# Side-chain changes in a minibinder against a FAS1-like dehydratase domain

The target is a FAS1-like dehydratase domain-containing protein from Actinomycetota.

Target sequence: MAINLEMVGYEYPKSQPLVVTVSDIQNFCVAIGDRKPDYKSDLVAPPTFVISLIMQAMTFAMNDPKLNMDYARVVHADQKFDYNRPIFAGDVLTVRMRIADIRQKMGSDFVTFETQVLDQSQQLLATTTSLLIVRGTDGAA

Starting binder: DDYEEEVATLRAKPPKLRYQVTGYPADEPPPEVEPFDDDDPDVQVVRVELEAPPGKPPTMLEAIRALHRALGGDRLAWLRR

Modelled complex:
Amino acid sequence: MAINLEMVGYEYPKSQPLVVTVSDIQNFCVAIGDRKPDYKSDLVAPPTFVISLIMQAMTFAMNDPKLNMDYARVVHADQKFDYNRPIFAGDVLTVRMRIADIRQKMGSDFVTFETQVLDQSQQLLATTTSLLIVRGTDGAA
Amino acid sequence: DDYEEEVATLRAKPPKLRYQVTGYPADEPPPEVEPFDDDDPDVQVVRVELEAPPGKPPTMLEAIRALHRALGGDRLAWLRR
Repeated sequence: MAINLEMVGYEYPKSQPLVVTVSDIQNFCVAIGDRKPDYKSDLVAPPTFVISLIMQAMTFAMNDPKLNMDYARVVHADQKFDYNRPIFAGDVLTVRMRIADIRQKMGSDFVTFETQVLDQSQQLLATTTSLLIVRGTDGAA
Repeated sequence: DDYEEEVATLRAKPPKLRYQVTGYPADEPPPEVEPFDDDDPDVQVVRVELEAPPGKPPTMLEAIRALHRALGGDRLAWLRR
């Protein structure tokens, strides 16, 4: 079956609260090749850290039978981060993802996820935009 | 001390960062990427070129690591403006 175009505009439920710890920030910094994390004072996350917070929601959407993406053919092409403030250790955050757009072009599906990151007071901390391309959908059907 | 200055910079100008991944298999043309509608001049755009074997697109982690190196290997390097 082809990707479900009716899912454009669908909003997934908000995540459970996510507590950001110093260890979470340190582990992410090690994973991206940062030199030597300071385990005692890493209180602010790098801007790319938000990827670790949205990955579970994005993986869920990519495997959602209602959306019907071919996960095996997905590539990550474009990513935007728009912060209102930085993420700190101790933040308690929720994420809410929606399918902002689906375009079909040249045998591929171009899927845009937009995710809002909300603080404990439900104020917008950041908006992320992820572009995923599902390769060869015309030929794969 | 240096951390306090960096945090103050982050609070004063929160990050607006975009990266685009290229470097699909070397013998294939790059995929056509539809641009985000992004008129904001404050967005820092970084192109991340990665080499990938045929049929194996770059992973998310590989892209983020390459972005980190492109920013000078400093997790907060984009704050230096």

All structures here are modelled, so every effect on binding is a prediction rather than a measurement.

## P14V, Q20L and L67Y

In the starting binder, loop residue Pro14 rests against the target's Tyr83, Asn84 and Arg85. The binder's strand residue Gln20 hydrogen-bonds to target Asp78, and its Leu67, in the second helix, grazes target Thr48.

The variant underperforms in silico and is set aside. Tyr67 reaches target Pro47, but Val14 keeps only Tyr83, and Leu20 cannot hydrogen-bond to Asp78. Either loss could outweigh the added contact.

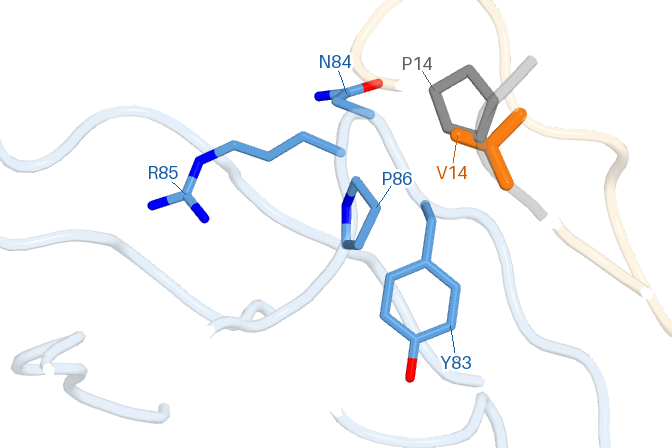
P14V beside target Tyr83, Asn84, Arg85 and Pro86, with the old side chain in gray, the new one in orange and target residues in blue. Throughout, dashed lines are the polar contacts of just the one model drawn; the text goes by what most predictions agree on, which may be fewer bonds.

## R18F

Arg18, on the binder's strand, forms a salt bridge with target Asp78 and leans on target Lys80.

With phenylalanine here, the modelled interaction gets weaker, so the starting design stays. The ring lies along the target's Asp78, Gln79 and Lys80, but the salt bridge is gone. This polar stretch probably rewards a complementary charge more than a hydrophobic cover.

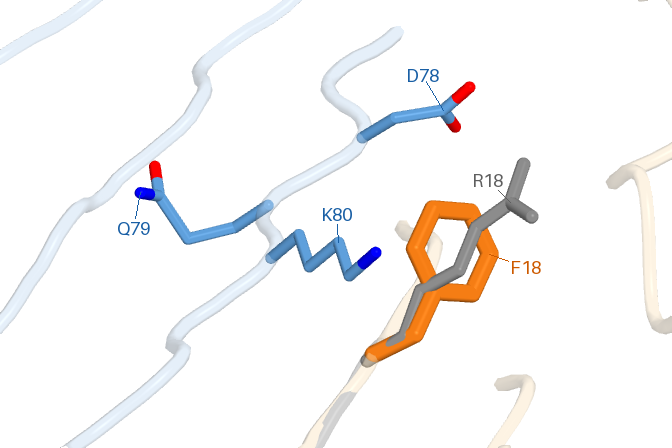
R18F with target Asp78, Gln79 and Lys80.

## R75Y

The binder's loop residue Arg75 touches the target's Cys29, Asp34 and Pro46 and pairs with its Asp42.

Tyrosine is predicted to boost binding, and this variant becomes the best design so far. Tyr75 gives up the salt bridge and settles against target Pro47 and Pro86, whose rings make good partners for an aromatic face. The binder's Tyr3 and Arg65 gain hydrogen bonds to the backbone of target Val44 and Ile32, respectively.

The binder's strand also slides by two residues, so its Tyr19 now pairs with target Phe81 instead of Gln79. The benefit may owe as much to this reseating as to the ring itself.

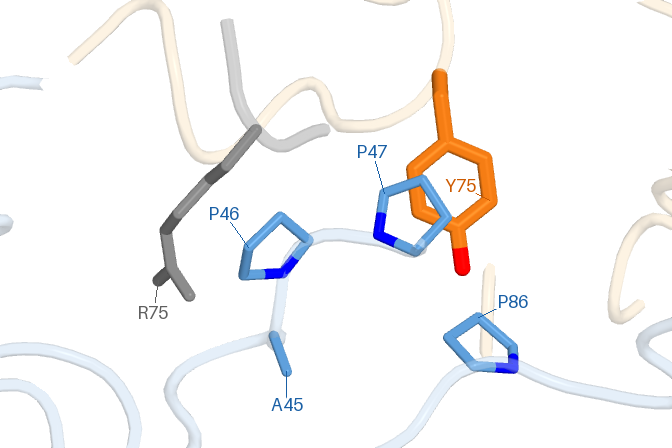
R75Y with target Ala45, Pro46, Pro47 and Pro86, the old binder laid onto the new pose.

## Y19E and F36I

Besides its backbone pairing, the binder's Tyr19 nestles among target Pro47, Phe81 and Tyr83. Its loop residue Phe36 covers the target's Lys80, Phe81 and Asp82.

Together these changes are predicted to be damaging, and neither is kept. Glu19 holds on to Phe81 alone, and Ile36 to Lys80 alone. Both rings have given way to smaller side chains, and a carboxylate probably suits the nonpolar patch around position 19 poorly.

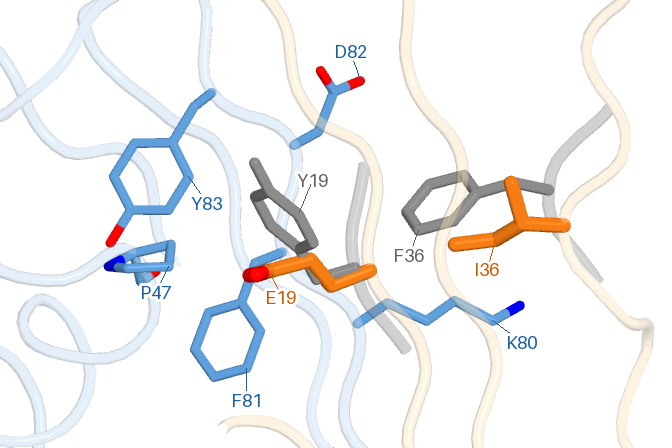
Y19E and F36I with target Pro47, Lys80, Phe81, Asp82 and Tyr83.

## R11E and L79I

Arg11, in the binder's first helix, lies against target Phe88. The binder's loop residue Leu79 has no lasting contact with the target.

By the model, this variant is less likely to bind, and it is dropped. Glu11 still meets Phe88 and Ile79 brushes target Val44, but the binder's Tyr3 loses its hydrogen bond and its Tyr75 leaves target Pro47. A negative charge near target Asp42 may be unwelcome, although the two changes cannot be judged separately.

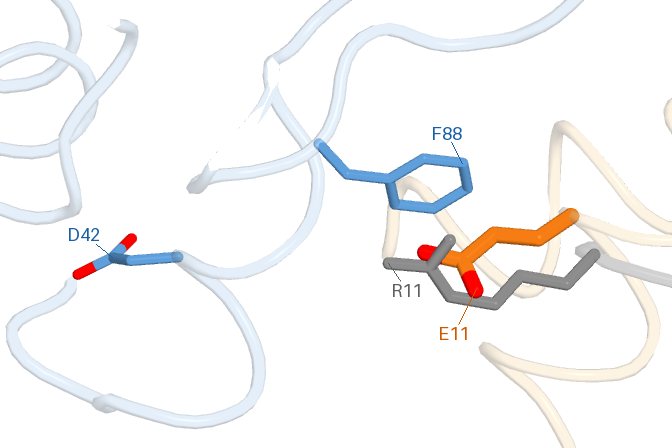
R11E with target Asp42 and Phe88.

## L17K, Y19H and E28D

The binder's Leu17 pairs with target Tyr83 through the backbone, and its Tyr19 occupies the patch formed by target Pro47, Phe81 and Tyr83. Its loop residue Glu28 makes a salt bridge with target Arg135.

The combination is predicted to diminish binding and goes no further. Lys17 and His19 preserve their predecessors' contacts, whereas the shorter Asp28 no longer holds Arg135. That broken ion pair is the most visible cost, though histidine may also fill the patch less well than tyrosine.

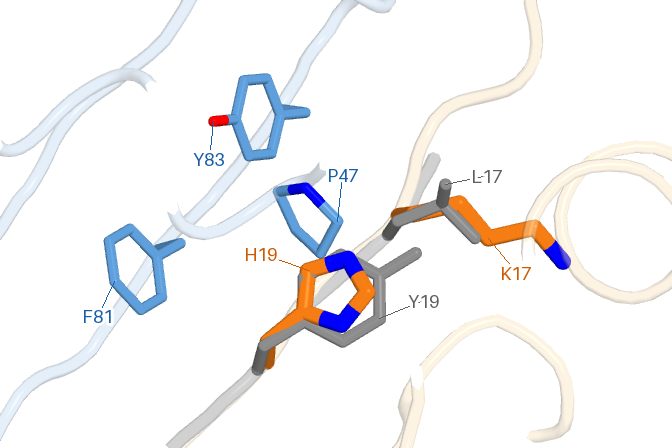
Y19H and L17K with target Pro47, Phe81 and Tyr83.

## P15L

Pro15, in the loop leading into the binder's strand, sits against target Pro86.

Leucine underperforms in silico, so proline stays. Leu15 leaves Pro86 and only skims target Tyr83 and Asn84, while the binder's Tyr3 loses its hydrogen bond to target Val44. Proline likely supplies both a compact contact and a stiff approach to the strand.

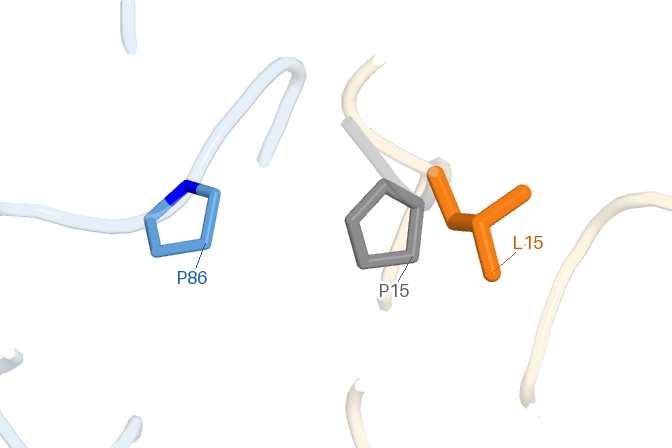
P15L with target Pro86.

## R18Y

In the best design so far, the binder's Arg18 forms its salt bridge with target Asp82.

The modelled interaction gets weaker with tyrosine, and the change is discarded. The pose shifts: Tyr18 hydrogen-bonds to target Asp78 and touches Lys80, while the binder's Leu17 and Tyr19 lose their backbone bonds to target Tyr83 and Phe81. The positive charge may help hold the strand in register.

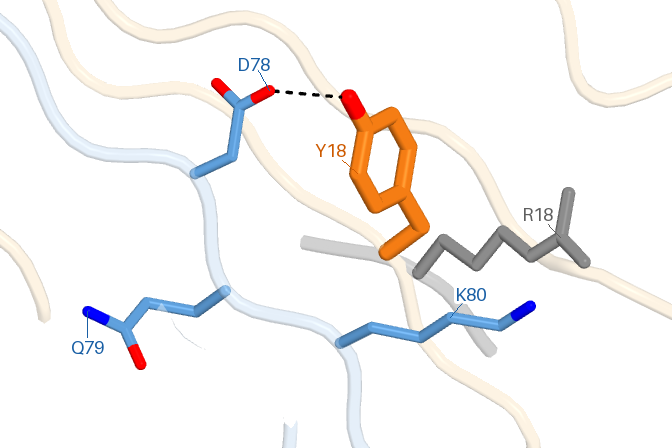
R18Y with target Asp78, Gln79 and Lys80, the old binder laid onto the new pose.

## L17G and Y75F

The binder's Leu17 engages target Tyr83 only through its backbone, while its Tyr75 contacts target Pro47 and Pro86.

This pair is predicted to be advantageous and becomes the best design so far. Gly17 keeps the backbone bond, suggesting that the leucine side chain is dispensable. Phe75 moves onto target Pro46, and the binder's Lys16 and Met60 pick up target Asn84 and Met55, respectively. Losing the hydroxyl may let the ring find a better nonpolar seat, but glycine could equally contribute.

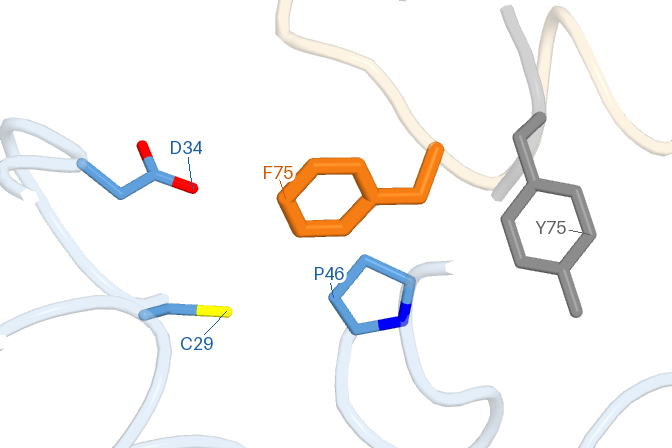
Y75F with target Cys29, Asp34 and Pro46, the old binder laid onto the new pose.

## Y19I

The binder's Tyr19 still spans target Pro47, Phe81 and Tyr83.

Isoleucine makes the design less likely to bind, by the model, and is not adopted. Ile19 retains the backbone pairing and touches Pro47 and Phe81, but misses Tyr83. Contacts of the second helix also rearrange, with binder Met60 leaving target Ile51 and Met55. Hydrophobicity alone seems insufficient at position 19, where a large ring probably fits best.

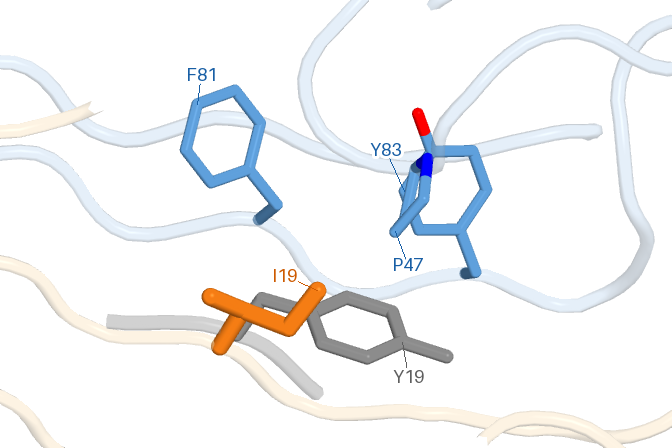
Y19I with target Pro47, Phe81 and Tyr83.

## Q20M and F36Y

The binder's Gln20 hydrogen-bonds to target Asp78 and touches Lys80. Its Phe36 lies over target Lys80, Phe81 and Asp82.

The variant is predicted to be severely damaging and is rejected. Met20 stays beside the same residues without the hydrogen bond, and Tyr36 loses Phe81. As with Q20L, removing the amide may leave Asp78 short of a partner, but these modest differences do not fully explain so large a decline.

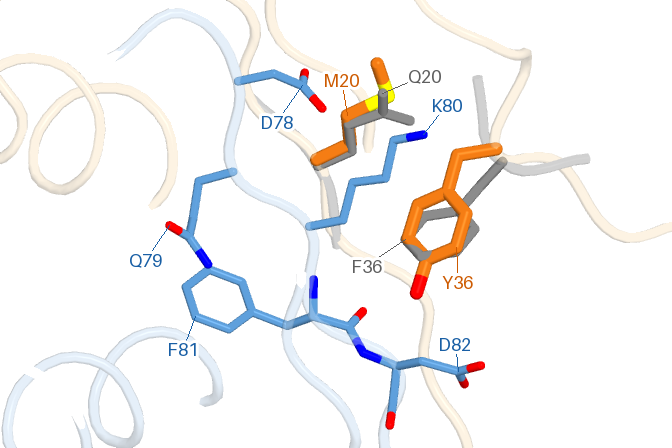
F36Y and Q20M with target Asp78, Gln79, Lys80, Phe81 and Asp82.

## E34F, M60N and L79F

The binder's loop residue Glu34 bonds to target Lys80 through its backbone. Its Met60, in the second helix, contacts target Ile51, Met55 and His76, and its Leu79 now touches target Val44.

The modelled interaction gets much weaker, and none of the changes is retained. Phe34 keeps the backbone bond, and Phe79 adds target Pro47 and Pro86. Asn60 hydrogen-bonds to His76 but abandons Ile51 and Met55. A short polar residue at this hydrophobic site is the likeliest cause, though it is not tested alone.

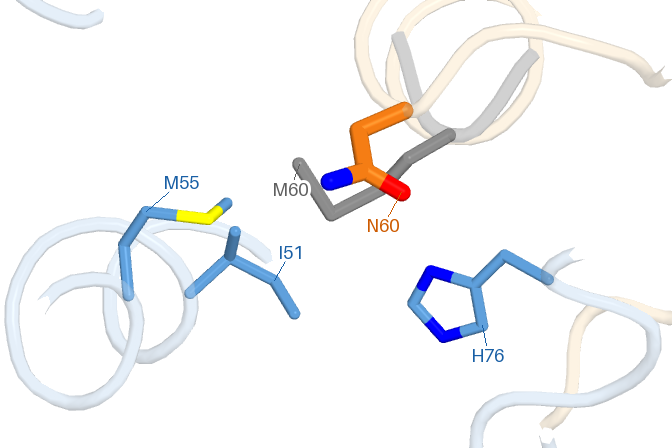
M60N with target Ile51, Met55 and His76.

## R11F, L67V and L79T

The binder's Arg11 rests on target Phe88 and hydrogen-bonds to the backbone of Ala89. Its Leu67 meets target Thr48 and Phe81, and its Leu79 meets target Val44.

This variant underperforms the best design so far in silico and is left behind. The pose shifts, with Phe11 spreading over target Arg85, Pro86 and Phe88 but making no hydrogen bond. The smaller Val67 and Thr79 have no stable contacts, so the extra aromatic surface probably fails to repay what is lost.

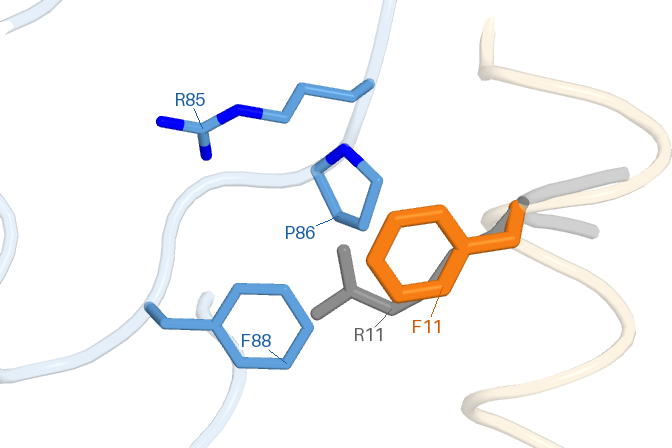
R11F with target Arg85, Pro86 and Phe88, the old binder laid onto the new pose.

## R18K, G23A and P35G

On the binder's strand, Arg18 pairs with target Asp82, and Gly23 makes a backbone bond with target Ala77. The binder's loop residue Pro35 has no persistent target contact.

These changes are predicted to boost binding, and all are carried forward. Lys18 keeps the salt bridge, Ala23 keeps the backbone bond, and Gly35 stays clear of the target. The gains appear at binder Trp78, which hydrogen-bonds to the backbone of target Ala45 and contacts Tyr83 and Pro86, while binder Phe36 and Leu79 lose some contact. Alanine may steady the strand or glycine relax the loop, but no single change can be credited.

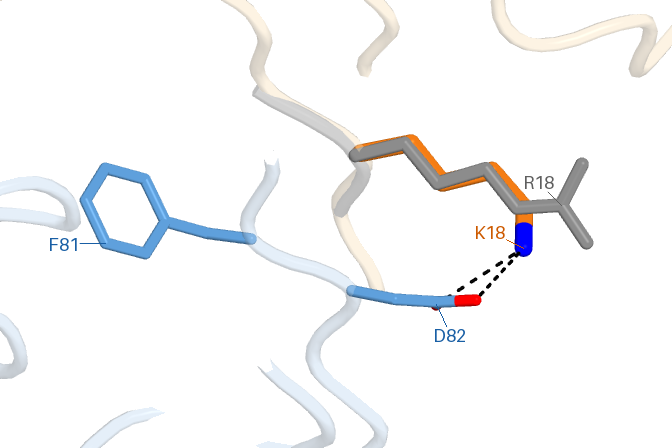
R18K with target Phe81 and Asp82.

## P15E, P31T and H68L

The binder's Pro15 and Pro31 rest on target Pro86 and Ala77, respectively. Its His68, in the second helix, sits among target Ile32, Asp34, Pro46 and Thr48, hydrogen-bonding to Asp34 and Thr48.

By the model, the variant is far less likely to bind, and it is abandoned. No reliable pose emerges, so new contacts cannot be read. Leucine cannot make histidine's side-chain hydrogen bonds, and replacing the prolines may loosen the loops.

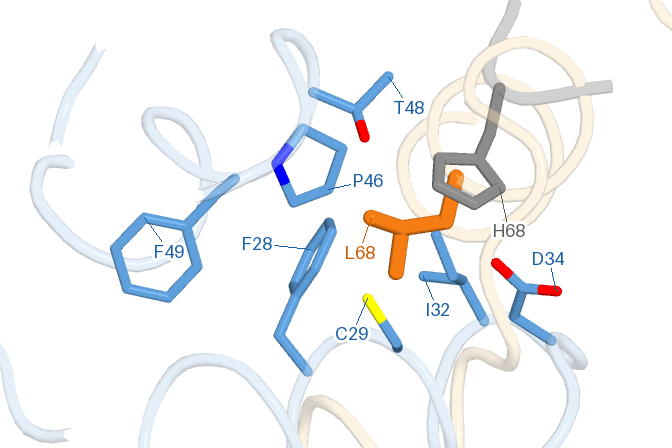
H68L with target Phe28, Cys29, Ile32, Asp34, Pro46, Thr48 and Phe49, the variant laid onto the earlier design's pose.

## L10Q, K18L and F75A

Leu10, in the binder's first helix, contacts target Val44 and Phe88. The binder's Lys18 pairs with target Asp82, and its Phe75 lies against target Pro37, Tyr39 and Pro46.

The combination is predicted to diminish binding sharply and is not kept. The model cannot place this binder with confidence. A hydrophobic contact turns polar, a charge disappears and a ring shrinks to a methyl group, any of which could be responsible.

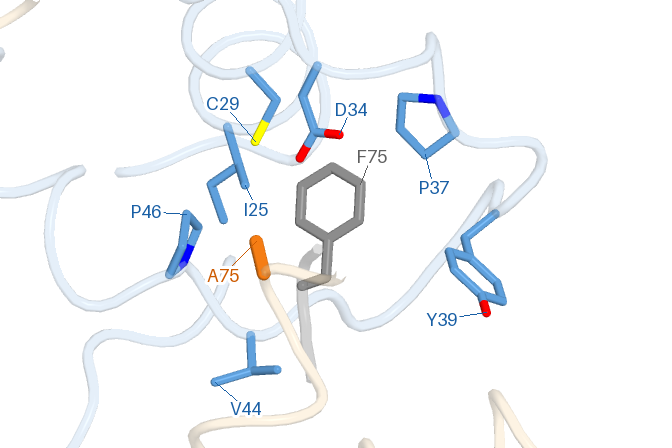
F75A with target Ile25, Cys29, Asp34, Pro37, Tyr39, Val44 and Pro46, the variant laid onto the earlier design's pose.

## What the predictions favor

The best design overall carries L17G, R18K, G23A, P35G and R75F. It far outperforms the starting binder in silico, and its interface is modelled with confidence.

Final binder: DDYEEEVATLRAKPPKGKYQVTAYPADEPPPEVEGFDDDDPDVQVVRVELEAPPGKPPTMLEAIRALHRALGGDFLAWLRR

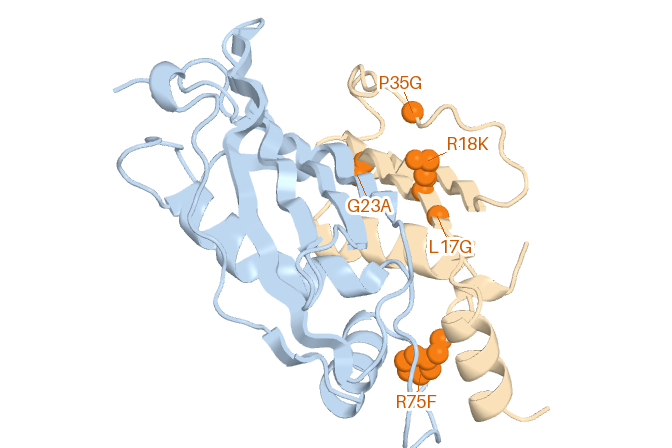
The whole final complex, with the target in pale blue, the binder in pale orange and the side chains that differ from the start as orange spheres.

The predictions favor a binder strand whose residues 17, 19, 21 and 23 pair through the backbone with target Tyr83, Phe81, Gln79 and Ala77. Small residues suffice at 17 and 23. Position 18 does best with a positive charge facing target Asp82, position 19 with tyrosine against target Pro47, Phe81 and Tyr83, and position 20 with glutamine bonding to target Asp78.

Beside the strand, the models favor an aromatic ring at binder position 75 near target Pro46, and proline at 15 against target Pro86. The final interface also uses the binder's hydrophobic Leu10, Phe36, Met60, Leu67 and Trp78, the salt bridges of its Arg11 and Glu28, and the hydrogen bonds of its His68. Support for these is less direct, since none is changed alone.

The clearest things to avoid are an uncharged ring at binder position 18, isoleucine at 19 and leucine at 15. The combined variants also caution against making hydrophobic contacts smaller or more polar, and against trading hydrogen bonds or salt bridges for nonpolar bulk.